# Mutating a minibinder against isopentenyl-diphosphate Delta-isomerase

The target is isopentenyl-diphosphate Delta-isomerase from *Corynebacterium diphtheriae*.

Target sequence: MNDVELVVLADEFGKPSGTAVKSEVHTTDTPLHFAFSCYVRNNKGDLLITRRALSKKTWPGVWTNSACGHLMPGETPEQAVARRVPHEIGISQDKLVNIACVLPDFSYRAVDSRGIVEWEICPVFTAAVTDDALLPEAEEVDSLVWVEPSKLIHAVHSAPFAFSPWMVEQLQHEALRTALTTS

Starting binder: MSRRERRREERREINRELVDLWFALMRIRFRLRKLGDSGPELVREVEKEEDEVARQLRRAARRLARV

Folding the sequences together gives this model.
């Protein structure tokens, strides 16, 4: 058995309040915990969108942002992004650059079709890859696509039921839409 | 204590400070959300505190990168 992965729990004031085993945290009564979301673009400005692996406990097979993950004890969200995003999308860590926090206090609660709850304090980041050669981790990512950001934003607005609820909510923020459609 | 061991200990200490500052900043942001538009003088005071903590966080991150 490999080392048990932990998540950091939060109280109502945003303070760390303990840990839980990641494989056991998602239930019909999931406690509030710390996470991140990340939107990755390539040199052409296209946005990486991923379909969650069918083995994921929450929202299996759903199209969403580039990567999500949890904080380990002793990490900031930016450190978690730098560690976890390269693992999920299959690049070396030095290939993920320009990590920037766009929605520093985003939080959400959502219930999937099986009644499983996600409830996170979930700062939202953008980042870039220097190279489109990705080898995604099959246990996290079923498939991926590069999409023009304006087209994705329009699709999510027009058909929100086809996407993760956190991406739907995150893209309602002008700061994120602006970060994805400029530079 | 070896040079390598002292460097590792220094990195751990700076990292603990960095993490503590990040959570302090998050608590300030939660306070700001709860305050909403109540009392513009109080909001400005908390925003000043947020700026101060954010600066400390950036300095700690730069210190960690140098070790």
């Amino acid at each position: 058995m490999n080392d048990v992965e932990l998540v950091v729990l939060a109280d109502e004031f945003g303070k760390p309040s303990g840990t839980a085993v990641k494989s056991e945290v998602h239930t019909t009564d999931t406690p509030l915990h710390f996470a991140f979301s990340c939107y990755v673009r390539n040199n052409k400005g296209d946005l990486l969108i991923t379909r969650r692996a069918l083995s994921k406990k929450t929202w299996p097979g759903v199209w969403t942002n580039s990567a999500c993950g949890h904080l380990m004890p002793g990490e900031t969200p930016e450190q978690a992004v730098a560690r976890r995003v390269p693992h999920e999308i299959g690049i070396s860590q030095d290939k993920l650059v320009n990590i920037a926090c766009v929605l520093p206090d985003f939080s959400y609660r959502a219930v999937d079709s099986r009644g499983i709850v996600e409830w996170e304090i979930c700062p939202v980041f953008t980042a870039a890859v220097t190279d489109d050669a990705l080898l995604p981790e099959a246990e996290e990512v079923d498939s991926l696509v590069w999409v023009e950001p304006s087209k994705l934003i329009h699709a999510v607005h027009s058909a929100p039921f086809a996407f993760s609820p956190w991406m739907v909510e995150q893209l309602q923020h002008e700061a994120l839409r602006t970060a994805l459609t400029t530079s | 204590m070896s040079r390598r061991e002292r460097r590792r200990e220094e990195r751990r200490e700076i990292n603990r400070e960095l993490v503590d500052l990040w959570f302090a900043l998050m608590r300030i942001r939660f306070r700001l959300r709860k305050l909403g538009d109540s009392g513009p003088e109080l909001v400005r005071e908390v925003e000043k505190e947020e700026d101060e903590v954010a600066r400390q966080l950036r300095r700690a991150a730069r210190r960690l990168a140098r070790v």

All structures and binding changes here are computed predictions, not laboratory measurements.

## The first helix and a neighbor on the second

What does F23K/L64F do? Binder Phe23, on the first helix, rests against target Pro16 and Phe34, while binder Leu64, on the second, grazes target Gln79. Computed binding drops sharply, and no reliable complex emerges. Lysine's charge probably suits that nonpolar patch poorly. As with any inferior mutant, the mutations are discarded, so the starting design remains the incumbent.

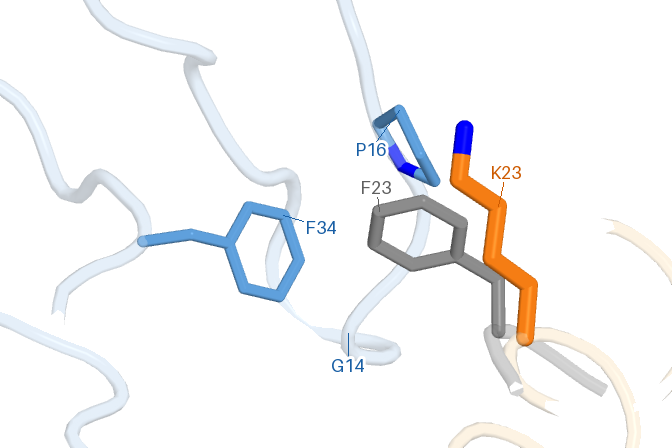
F23K overlaid on the incumbent's pose, with the old side chain gray, the new one orange, and target Gly14, Pro16 and Phe34 blue. Dashes in these pictures mark polar contacts in a single prediction; only those that persist from model to model count as bonds in the text.

How does V19A/L64N fare? Besides replacing Leu64, it shortens binder Val19, which lies over target Gly74 and Glu75. It ranks far worse, with no clear binding position. Alanine may be too small to cover that loop.

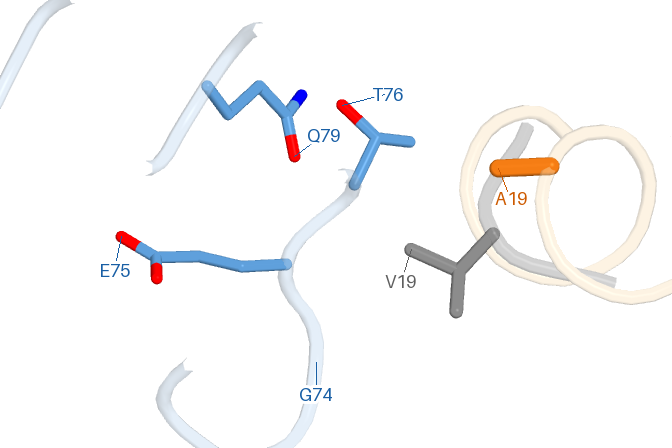
V19A superimposed near target Gly74 and Glu75.

What about F23L/F30Q? This replaces two binder rings, Phe23 and Phe30, the latter touching target Phe13, Gly14 and Ile121. The pair is predicted to be very harmful, and docking becomes uncertain. Lost nonpolar surface at either site could be responsible.

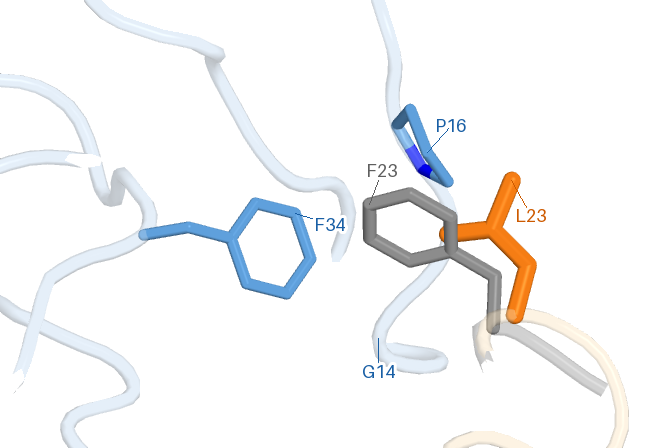
F23L overlaid beside target Pro16 and Phe34.

How does F23N/R29T/F30N compare? Both rings become amides, and binder Arg29, which leans on target Pro104, becomes threonine. The mutant is far inferior by the score and cannot be placed reliably. Three small polar groups presumably leave too little packing.

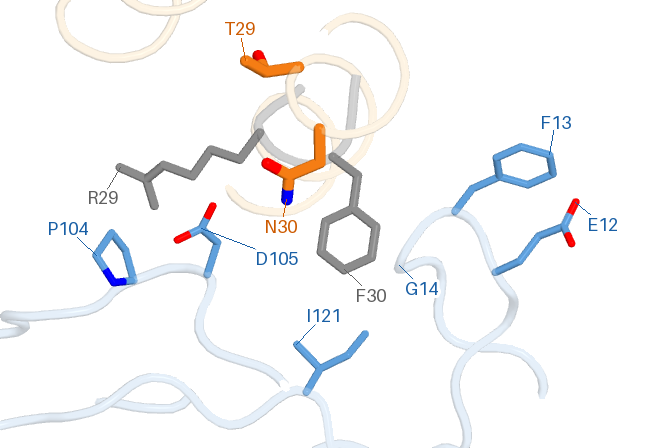
F30N and R29T superimposed near target Phe13, Pro104 and Ile121.

What comes of L18F/R29Q/L64F? Alongside Arg29 and Leu64, it alters binder Leu18, a neighbor of target Thr76. Computed binding falls steeply, leaving no trustworthy contacts. Crowding by the new rings and loss of the arginine are both plausible causes.

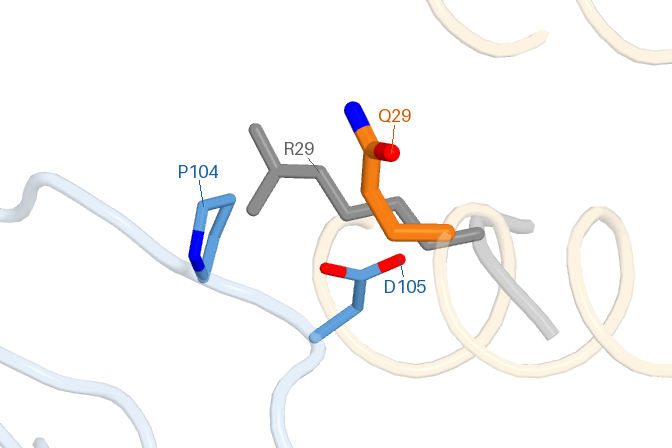
R29Q beside target Pro104 and Asp105.

## The arginines facing target Lys15, Pro104 and Asp105

What happens with R29E/R33L? It reverses the binder's charge beside target Pro104 and replaces binder Arg33, which forms a salt bridge with target Asp105 and hydrogen-bonds to its backbone. The mutant ranks much worse and has no dependable pose. Leucine can make neither bond, and glutamate may repel the aspartate.

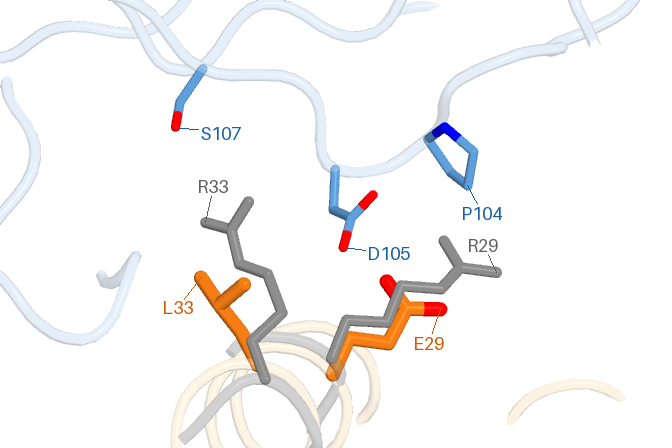
R33L and R29E overlaid near target Pro104 and Asp105.

Where does R27D/R29F land? Binder Arg27 lies along target Lys15, and binder Arg29 along target Pro104. Replacing both is predicted to be strongly deleterious, and the interface is left undefined. An acid near lysine and a ring near proline sound reasonable, but losing two positive charges may matter more against this acidic target.

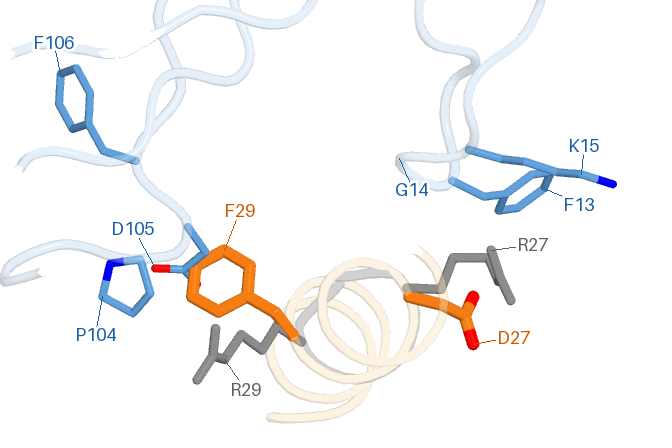
R29F and R27D superimposed near target Lys15 and Pro104.

And R27T/R29I/R33Q? Neutral residues replace all three arginines that meet target Lys15, Pro104 and Asp105. Computed binding goes far down, with no convincing complex. No acid is introduced this time, which suggests that losing the arginines is costly in itself.

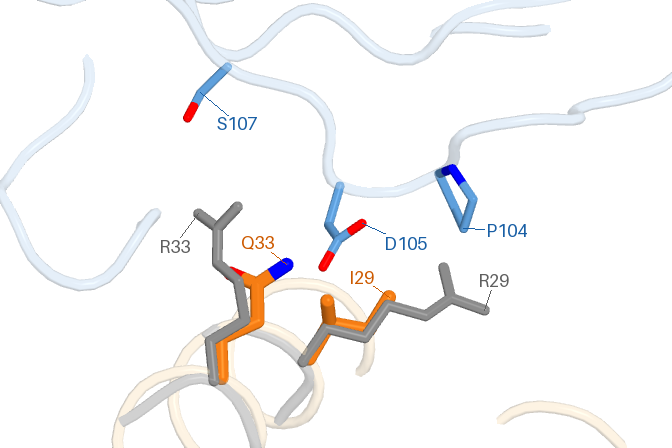
R33Q and R29I overlaid beside target Pro104 and Asp105.

## Around target Gly14 and Phe34

What does F23T/R27K bring? It keeps a positive charge beside target Lys15 and replaces the ring against target Pro16 and Phe34. The mutant is greatly inferior by the score, its placement unresolved. Since arginine to lysine is conservative, the missing ring is the likelier cause.

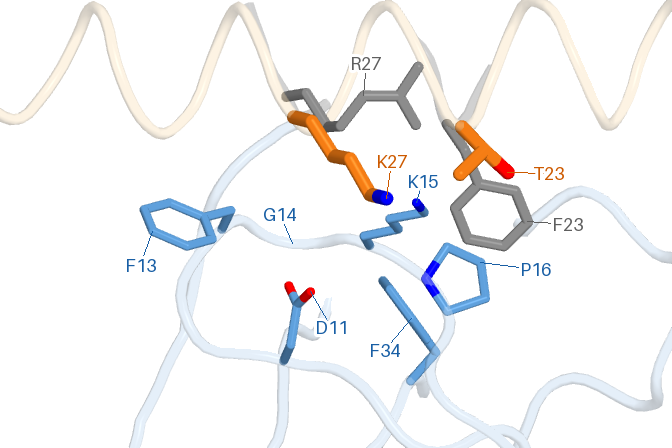
F23T and R27K superimposed near target Lys15, Pro16 and Phe34.

How about M26N/F30I? Binder Met26 touches target Asp105 and Ile121, and binder Phe30 spans target Phe13, Gly14 and Ile121. The pair is predicted to be helpful, and this mutant becomes the incumbent.

Binder Asn26 hydrogen-bonds to the backbone of target Gly14, while binder Ile30 retains only target Phe13. Elsewhere, binder Arg27 gains contact with target Gly14, and binder Lys34 hydrogen-bonds to the backbone of target Glu12. Smaller side chains may let the helix settle against this loop, though neither mutation can be credited alone.

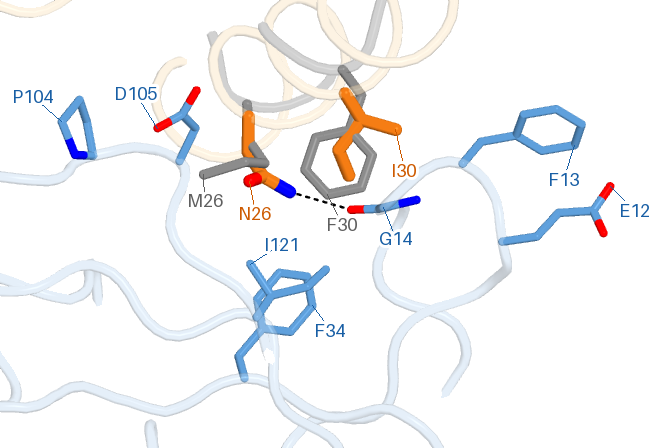
F30I and M26N with target Glu12, Phe13, Gly14 and Ile121.

What follows from V19I/N26M/R44E? It enlarges the valine over target Gly74 and Glu75, returns the asparagine bonded to target Gly14 to methionine, and reverses the charge of second-helix Arg44, which has no stable target contact. It ranks far worse.

Binder Ile19 keeps the valine's partners. Binder Met26 now touches target Phe34, which binder Trp22 no longer reaches, and the binder's links from Ile30 to target Phe13 and from Lys34 to target Glu12 vanish. Methionine may push the helix off that loop, although the other mutations could contribute.

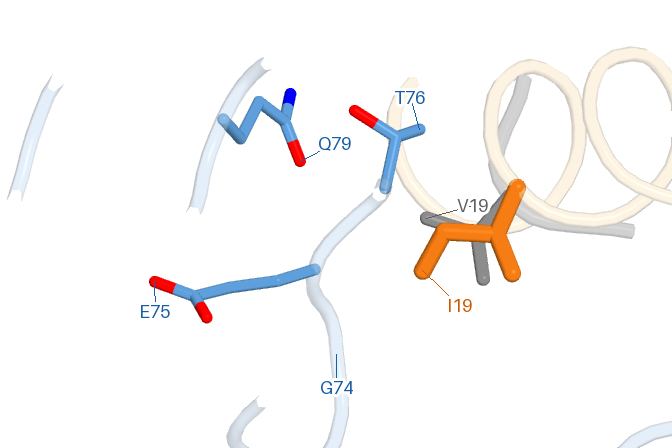
V19I beside target Gly74 and Glu75.

## From target Gly74 across to Phe13

What is the effect of V19R/I30Q? Binder Val19 covers target Gly74 and Glu75, and binder Ile30 meets target Phe13. The change is predicted to be highly deleterious, with no credible docking. Arginine could in principle pair with the glutamate, but giving up two compact nonpolar contacts probably costs more.

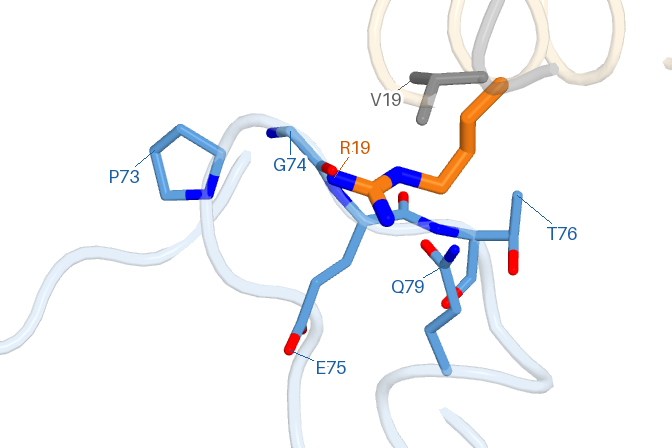
V19R overlaid near target Gly74, Glu75 and Gln79.

How does W22M/R29F perform? Binder Trp22 touches target Phe34, Thr76, Pro77 and Pro123, while binder Arg29 still meets target Pro104. Computed binding plunges and the pose becomes unreliable. Flexible methionine seems a poor substitute for a broad ring among prolines, though the arginine's loss may also count.

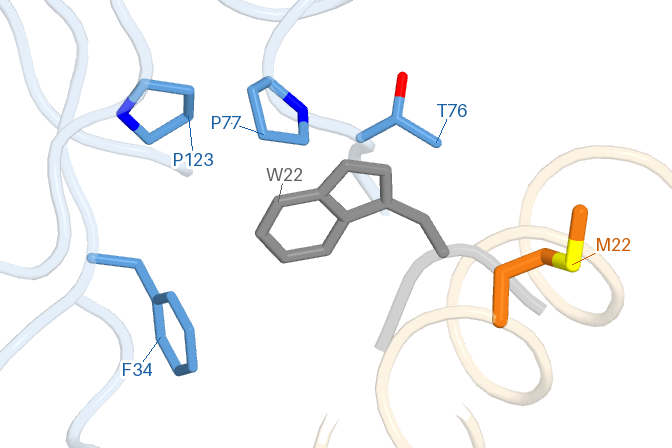
W22M superimposed among target Phe34, Thr76, Pro77 and Pro123.

What of L18V/N26L/R27Q? The binder's Leu18 touches target Thr76, its Asn26 bonds to target Gly14, and its Arg27 lies against target Gly14 and Lys15. This mutant is superior by the score and takes over as incumbent.

Binder Leu26 trades the hydrogen bond for packing against target Gly14, Phe34 and Asp105, and binder Gln27 keeps the arginine's partners. Binder Val18 only brushes target Thr76, and binder Trp22 loses target Phe34. Leucine is shaped much like asparagine but is nonpolar, so it may suit the neighboring ring better. Its contribution is not isolated, however.

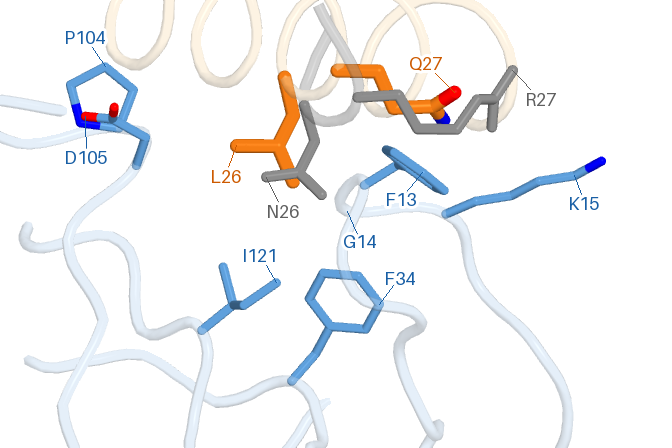
N26L and R27Q with target Gly14, Lys15, Phe34 and Asp105.

## The center and ends of the binding face

What does L26V/K34T change? It shortens the leucine amid target Gly14, Phe34 and Asp105, and replaces binder Lys34, now only skimming target Glu12. The mutant ranks much worse and lacks a settled pose. Valine branches closer to the backbone and may not reach across the site; both new residues also favor helices less.

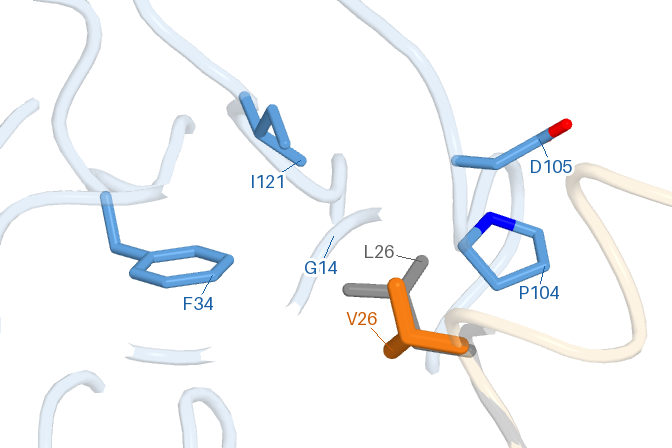
L26V overlaid near target Gly14, Phe34 and Asp105.

Where does N15W/L26S/I30N rank? Binder Asn15 hydrogen-bonds to target Gln79 and the backbone of target Gly74, while the binder's Leu26 and Ile30 meet target Phe34 and Phe13, respectively. It ranks far below the incumbent, with no reliable interface. Tryptophan probably cannot reproduce those bonds, and the polar replacements likely weaken packing.

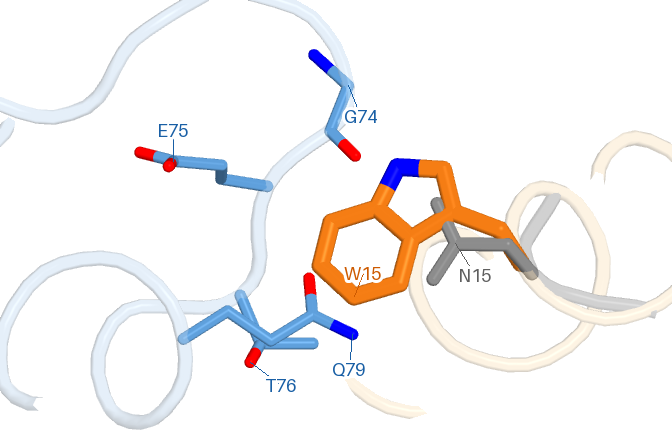
N15W superimposed beside target Gly74 and Gln79.

How does E13R/R29I turn out? Binder Glu13 has no lasting target contact, whereas binder Arg29 rests on target Pro104. The pair is predicted to be severely harmful, and the binder's position is unclear. Isoleucine may lack the necessary reach or charge, though reversing the charge at binder position 13 could also disturb the helix.

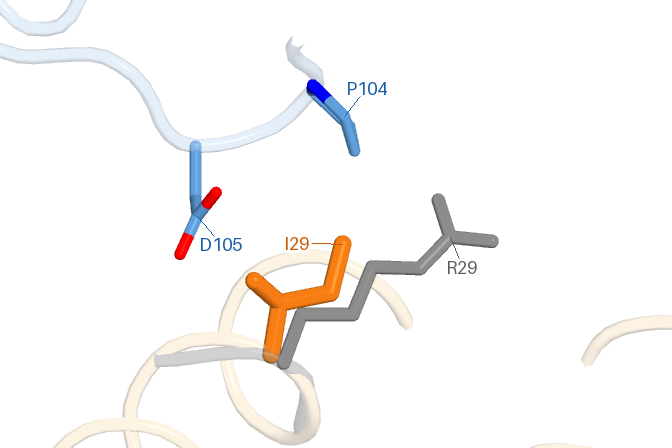
R29I overlaid near target Pro104 and Asp105.

What results from Q27E/K34R? Binder Gln27 contacts target Gly14 and Lys15, and binder Lys34 lightly touches target Glu12. Computed binding goes down heavily, without a dependable structure to explain why. One possibility is repulsion between the new glutamate and that loop's acids, target Asp11 and Glu12.

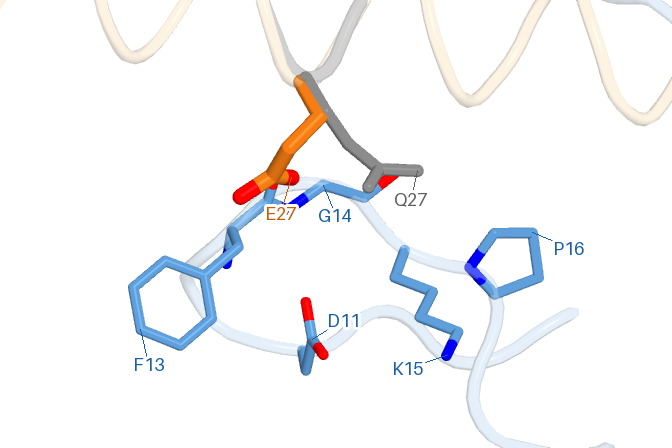
Q27E superimposed near target Asp11, Gly14 and Lys15.

## The interface as a whole

The best design carries L18V/M26L/R27Q/F30I. It ranks far better than the start, and its interface is predicted with confidence.

Final binder: MSRRERRREERREINREVVDLWFALLQIRIRLRKLGDSGPELVREVEKEEDEVARQLRRAARRLARV

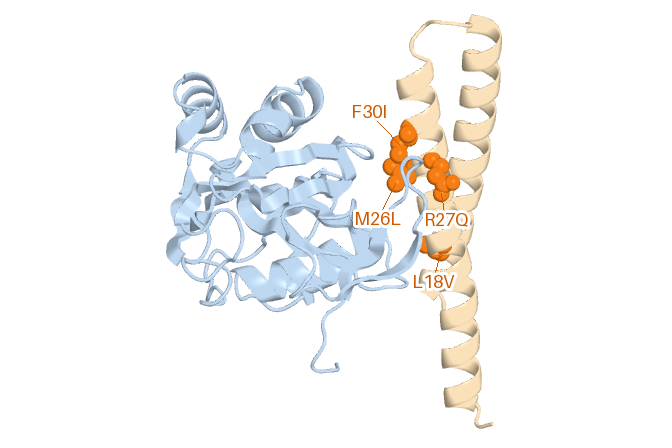
The final complex, with the target pale blue, the binder pale orange and side chains that differ from the start as orange spheres.

The predictions favor a helix with a nonpolar center and polar contacts at either end. In the center, binder Trp22 covers target Thr76, Pro77 and Pro123, and binder Phe23 covers target Pro16 and Phe34. Aliphatic binder residues surround these rings: Val19 on target Gly74 and Glu75, Leu26 among target Gly14, Phe34 and Asp105, and Ile30 on target Phe13.

Around the edges, the favored binder has Asn15 hydrogen-bonding to target Gly74 and Gln79, a neutral Gln27 along target Gly14 and Lys15, Arg29 on target Pro104, and Arg33 in a salt bridge with target Asp105.

On the binder, the predictions argue against removing the rings at 22 and 23, replacing the arginines at 29 and 33, putting an acid at 27, shrinking 26 to valine or serine, or making 30 polar. Every mutant combines mutations, so these preferences for single positions remain inferences.